Client: The target is holo-[acyl-carrier-protein] synthase from an unclassified Bacillota bacterium: MIGVDIIKISRVYNLQDDFPERILSSDEYKRYLSFEDEENKARFLATRWASKEAYVKASGNKTIDFRKISVMSDESGRPHLYVNGKECGEVSLSHDGYAIAVVLIKE

The starting design is an 89-residue minibinder: GLSEEEVARKAKRILKYFVDEGKIEPEDLEFLKEYAKKYKGTEASPVIHFMKAIIDMAPKLSKELAKQALKDFAEKMGDEEFLKELLNN

How does it sit?

Consultant: All structures and binding outcomes here are computed, and none is measured. The binder lays helices 3 and 4 across the target's strands. On helix 3, F50 rests on target V4 and I100, M57 reaches V102 and L104, and H49 hydrogen-bonds to S94. On helix 4, L65 and A69 cover target I2, while F73 and M77 cover I6. Binder K60 and K76 form salt bridges with target E90 and D5.

Client: With that as the baseline, what comes of binder substitutions T42→D, P46→L, F50→Y and F73→N?

Consultant: Computed binding goes down sharply, and the model cannot place the binder reliably. The original P46, F50 and F73 all meet hydrophobic or aromatic target side chains. Disturbing that packing is a plausible cause, but no single substitution can be blamed.

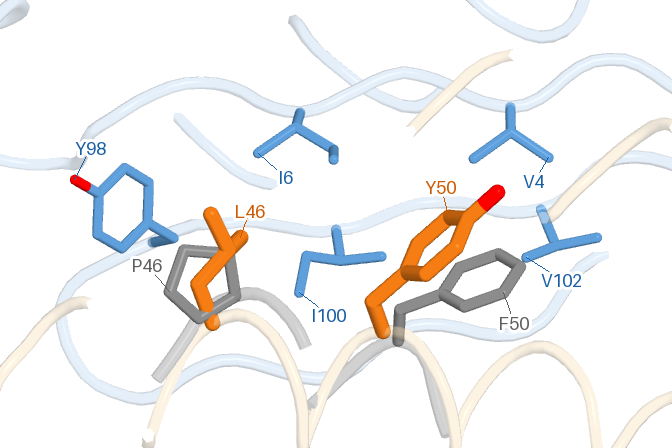
F50→Y and P46→L near target V4, Y98 and I100, with old side chains gray, new ones orange and target residues blue. Dashes in these pictures mark polar contacts in a single prediction; a bond that most other predictions lack is treated as absent in the text.

Client: What about D72→E in helix 4?

Consultant: Predicted affinity is essentially unchanged. The longer acid hydrogen-bonds to the backbone of target V4 but leaves K57, perhaps an even trade.

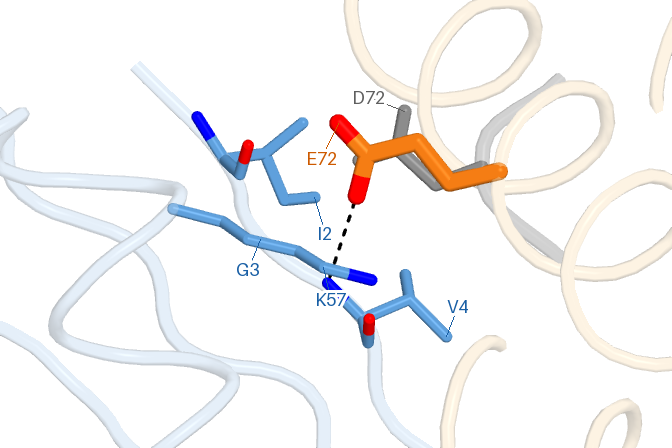
D72→E beside target V4 and K57.

Client: And K40→R, in the loop before helix 3?

Consultant: By the score, it is level with the baseline. Arginine keeps the contact with target D96 and adds a salt bridge, while binder D72 leaves target K57. An extra charge pair need not bring a net gain.

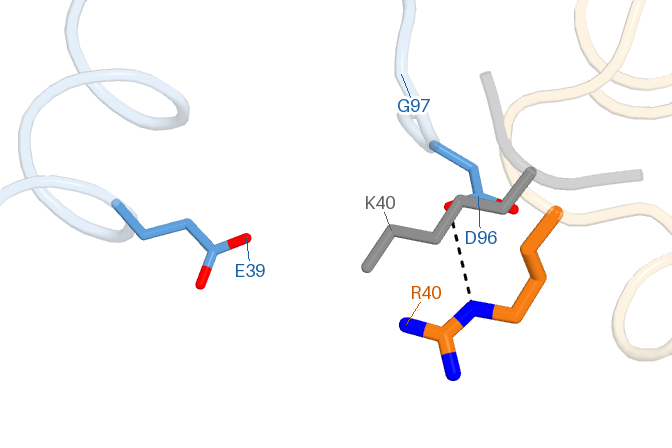
K40→R near target E39 and D96.

Client: How does K40→W compare?

Consultant: This design is inferior by the score. Tryptophan still lies against target D96, and the K57 contact goes, as it does with arginine. That suggests a positive, flexible side chain suits the acidic D96 better than a bulky neutral ring.

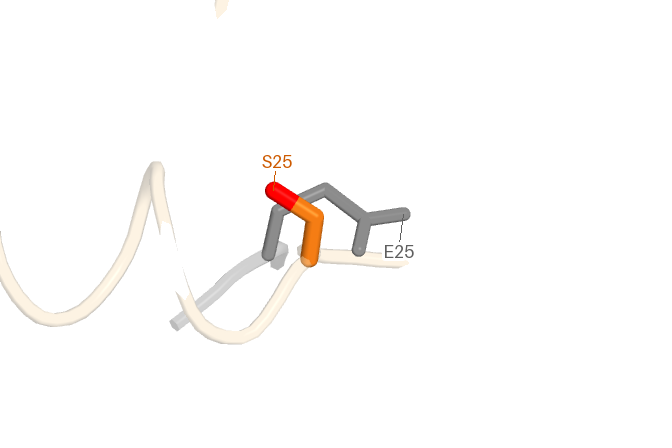
E25→S, with no target residue close enough to draw.

Client: Before weighing tryptophan further, how does E25→S, in an earlier loop, fare on its own?

Consultant: Computed binding holds steady. Neither residue makes lasting contact with the target, so this position seems tolerant. Tryptophan at 40, by contrast, removes a charge right at the interface.

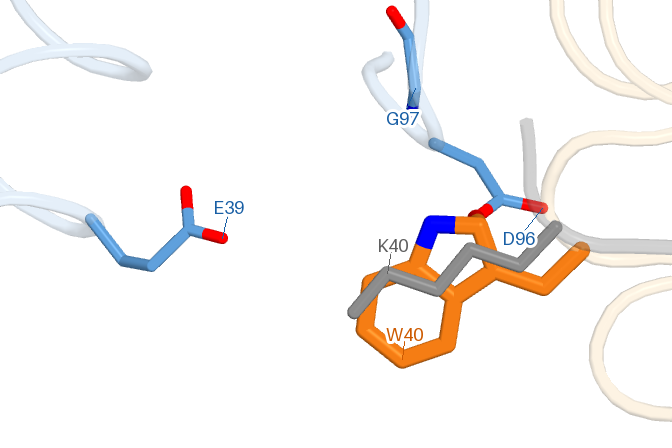
K40→W near target E39, D96 and G97.

Client: What happens with P46→F in helix 3?

Consultant: Predicted affinity decreases. Phenylalanine touches target Y98 just as proline does. Binder S45 gains a hydrogen bond to target D96, and D72 leaves target K57. The contacts do not clearly explain the decline, though the ring may be too bulky.

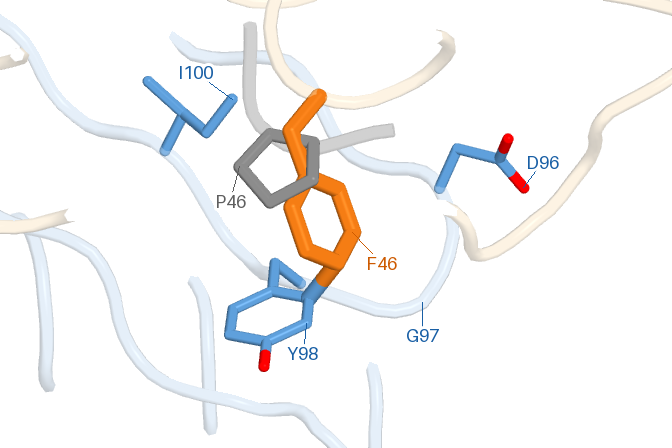
P46→F beside target Y98 and I100.

Client: And H49→Y in helix 3 with A69→V in helix 4?

Consultant: By the model, this design is far less likely to bind, and no dependable arrangement emerges. In the baseline, H49 hydrogen-bonds to target S94 and A69 sits against I2. Both replacements are larger, so either could crowd a close fit.

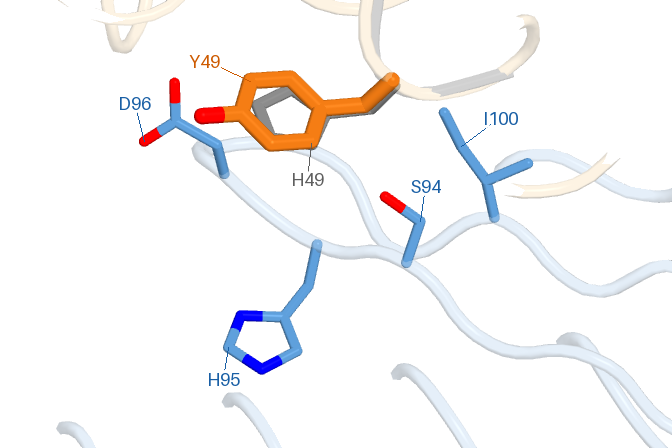
H49→Y near target S94, H95 and D96.

Client: What about F50→Y, L65→F, A69→G and D72→E together?

Consultant: Computed binding goes down. Y50 keeps its neighbours and adds target V102, but brings a hydroxyl to a hydrophobic patch. F65 exchanges target I2 for L104, and G69 only grazes I2 and V4. Glycine also tends to loosen helices. Since D72→E is neutral alone, the other three are likelier causes.

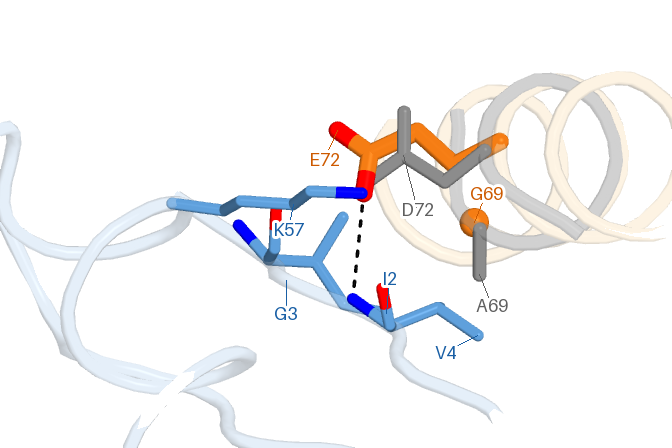
D72→E and A69→G near target I2, V4 and K57.

Client: How do E43→P, at the start of helix 3, and L65→E in helix 4 fare?

Consultant: The design is about as likely to bind as the baseline, by the model. P43 brushes target Y98. E65 leaves target M1, keeps I2, and gains L104 and a salt bridge with K106. Position 65 apparently need not be hydrophobic.

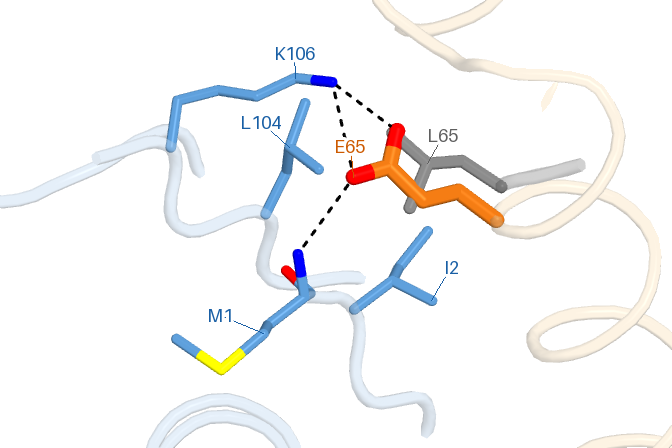
L65→E among target M1, I2, L104 and K106.

Client: What of K40→R, E43→P, A53→M and D72→Q?

Consultant: Predicted affinity increases, and this design becomes the baseline. In helix 3, A53 offers only a backbone hydrogen bond to target S92, whereas methionine spreads over S92, L93, S94, I100 and V102. Its flexible, nonpolar chain plausibly fills space that alanine leaves empty. Q72 hydrogen-bonds to the backbone of target I2 and V4, which suits an amide able to both donate and accept. Binder H49 and D56 each give up a hydrogen bond. M53 and Q72 are plausible contributors, but neither is tested alone.

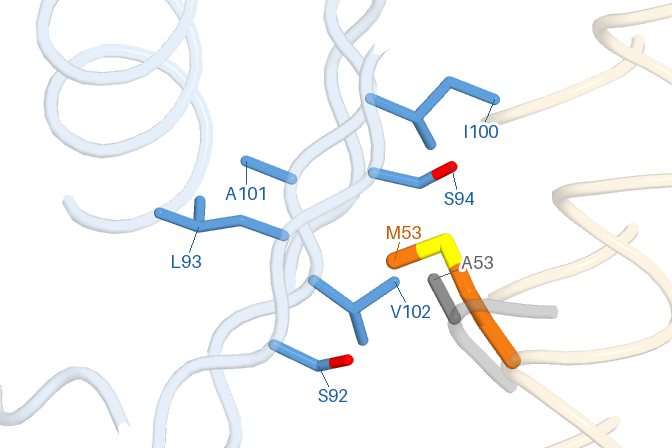
A53→M against target S92, S94, I100 and V102.

Client: On that baseline, what do P46→D and A69→V do?

Consultant: The result is far inferior by the score. D46 hydrogen-bonds to the backbone of target G97 and Y98, but puts a negative charge near D96. V69 adds target V4 to its I2 contact, while binder F50 loses V4 and L61 loses L104. Repulsion, crowding or both may be responsible.

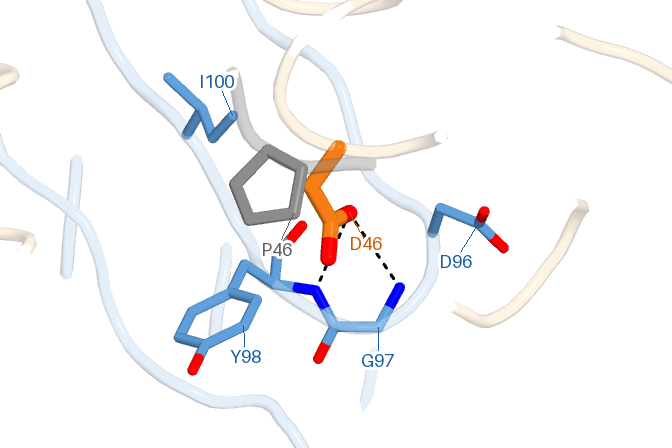
P46→D near target D96, G97 and Y98.

Client: And L65→I with K76→N, both in helix 4?

Consultant: Predicted affinity barely moves. I65 keeps target I2 but loses M1. N76 trades the salt bridge with target D5 for hydrogen bonds to the backbone of V4 and I6, and removes a positive charge near R11. These effects may cancel.

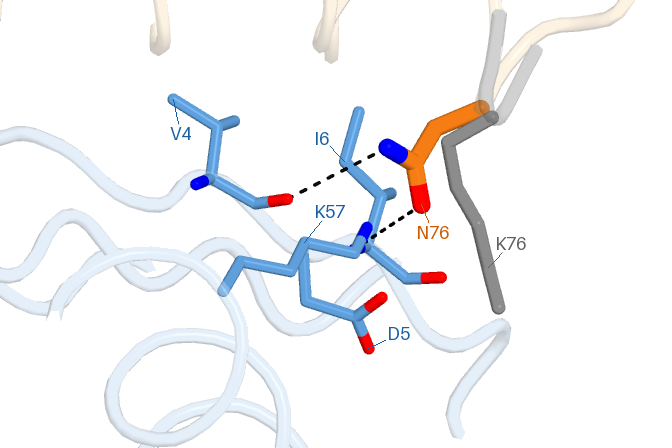
K76→N beside target V4, D5 and I6.

Client: What about F50→Y with Q72→E?

Consultant: Computed binding goes down steeply. E72 gains a salt bridge with target K57 but loses the hydrogen bond to the I2 backbone, consistent with a carboxylate's inability to donate one. Y50 again brings a hydroxyl among target V4, I100 and V102, where shedding water could be costly. Their shares cannot be separated.

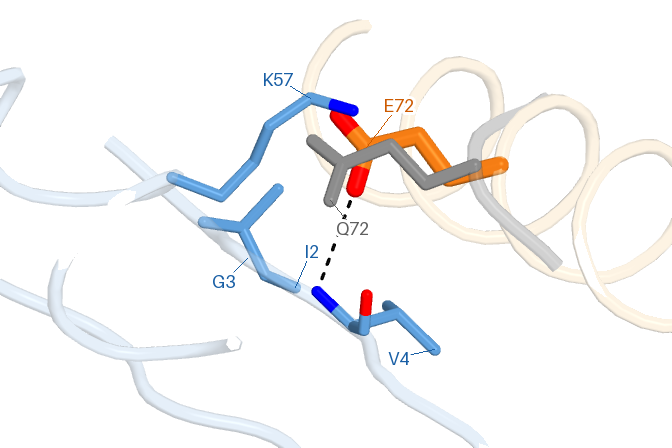
Q72→E near target I2, V4 and K57.

Client: How about P46→A alone?

Consultant: It is superior by the score and joins the baseline. Alanine keeps the contact with target Y98, and binder P43 now settles against that ring too. A small, helix-friendly residue may let this end of helix 3 seat better, which fits the decline with phenylalanine.

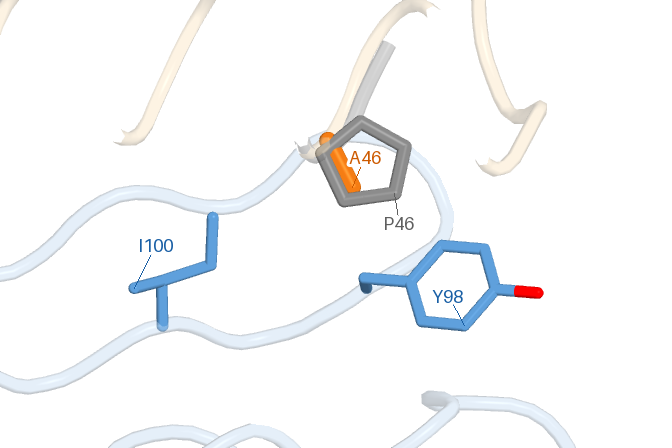
P46→A beside target Y98 and I100.

Client: And F50→V with M77→I?

Consultant: Predicted affinity decreases greatly. V50 touches target I100 but no longer reaches V4, and I77 in helix 4 only skims I6. These shorter, branched side chains probably leave the hydrophobic surface poorly covered, and both are less suited to helices.

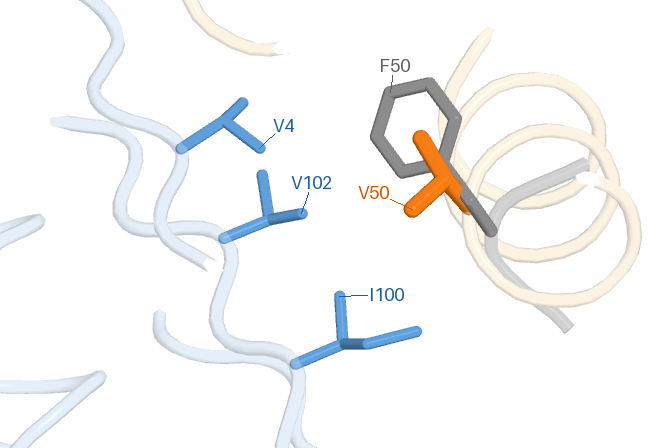
F50→V near target V4, I100 and V102.

Client: What do Y35→Q in helix 2 and L65→E give?

Consultant: This design is more likely to bind, by the model, and both substitutions are kept. Like leucine, E65 lies against target I2, but it also hydrogen-bonds to the M1 backbone and pairs with K106. Binder K60 gains a backbone hydrogen bond with K106, and L61 and Q68 close in on I2, although H49 loses its bond to S94. Position 35 has no lasting target contact either way. Since L65→E is neutral alongside E43→P earlier, the gain may depend on Q35 or on the other retained substitutions.

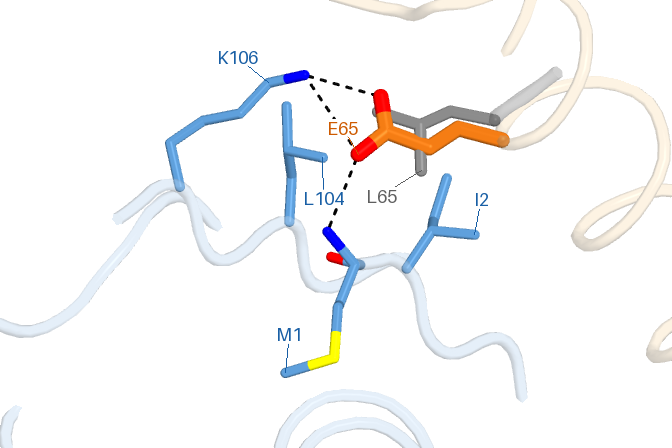
L65→E beside target M1, I2 and K106.

Client: Which design is best overall?

Consultant: That one, with predicted affinity far above the start. It carries Y35→Q, K40→R, E43→P, P46→A, A53→M, L65→E and D72→Q: GLSEEEVARKAKRILKYFVDEGKIEPEDLEFLKEQAKKYRGTPASAVIHFMKMIIDMAPKLSKEEAKQALKQFAEKMGDEEFLKELLNN

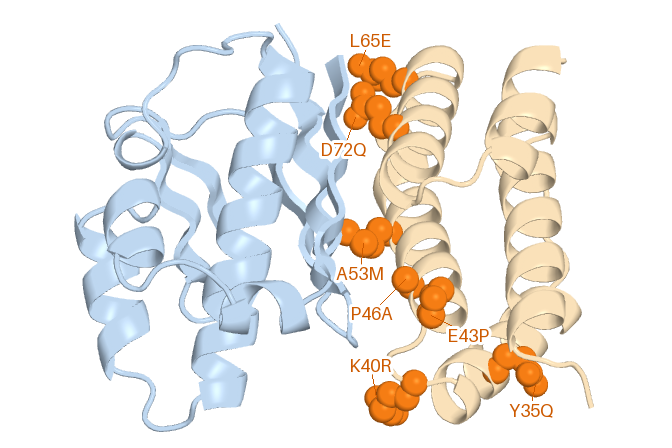
The final complex, with the target pale blue, the binder pale orange and side chains that differ from the start as orange spheres.

Client: So what does this target want from a binder?

Consultant: The predictions favor nonpolar cover for its strands: binder F50, M53 and M57 over the patch formed by target V4, I100, V102 and L104, with F73 and M77 on I6. They favor small residues at binder 46 and 69, against target Y98 and I2. Around that core, they favor an amide at 72 for the target's backbone, histidine at 49 by D96, and complementary charges, with K60 facing target E90 and E65 facing K106.

They disfavor tryptophan at 40 and a large ring at 46. An acid at 46, tyrosine at 49, tyrosine or valine at 50, glycine or valine at 69, asparagine at 73 and isoleucine at 77 also look risky, though each appears only alongside other substitutions.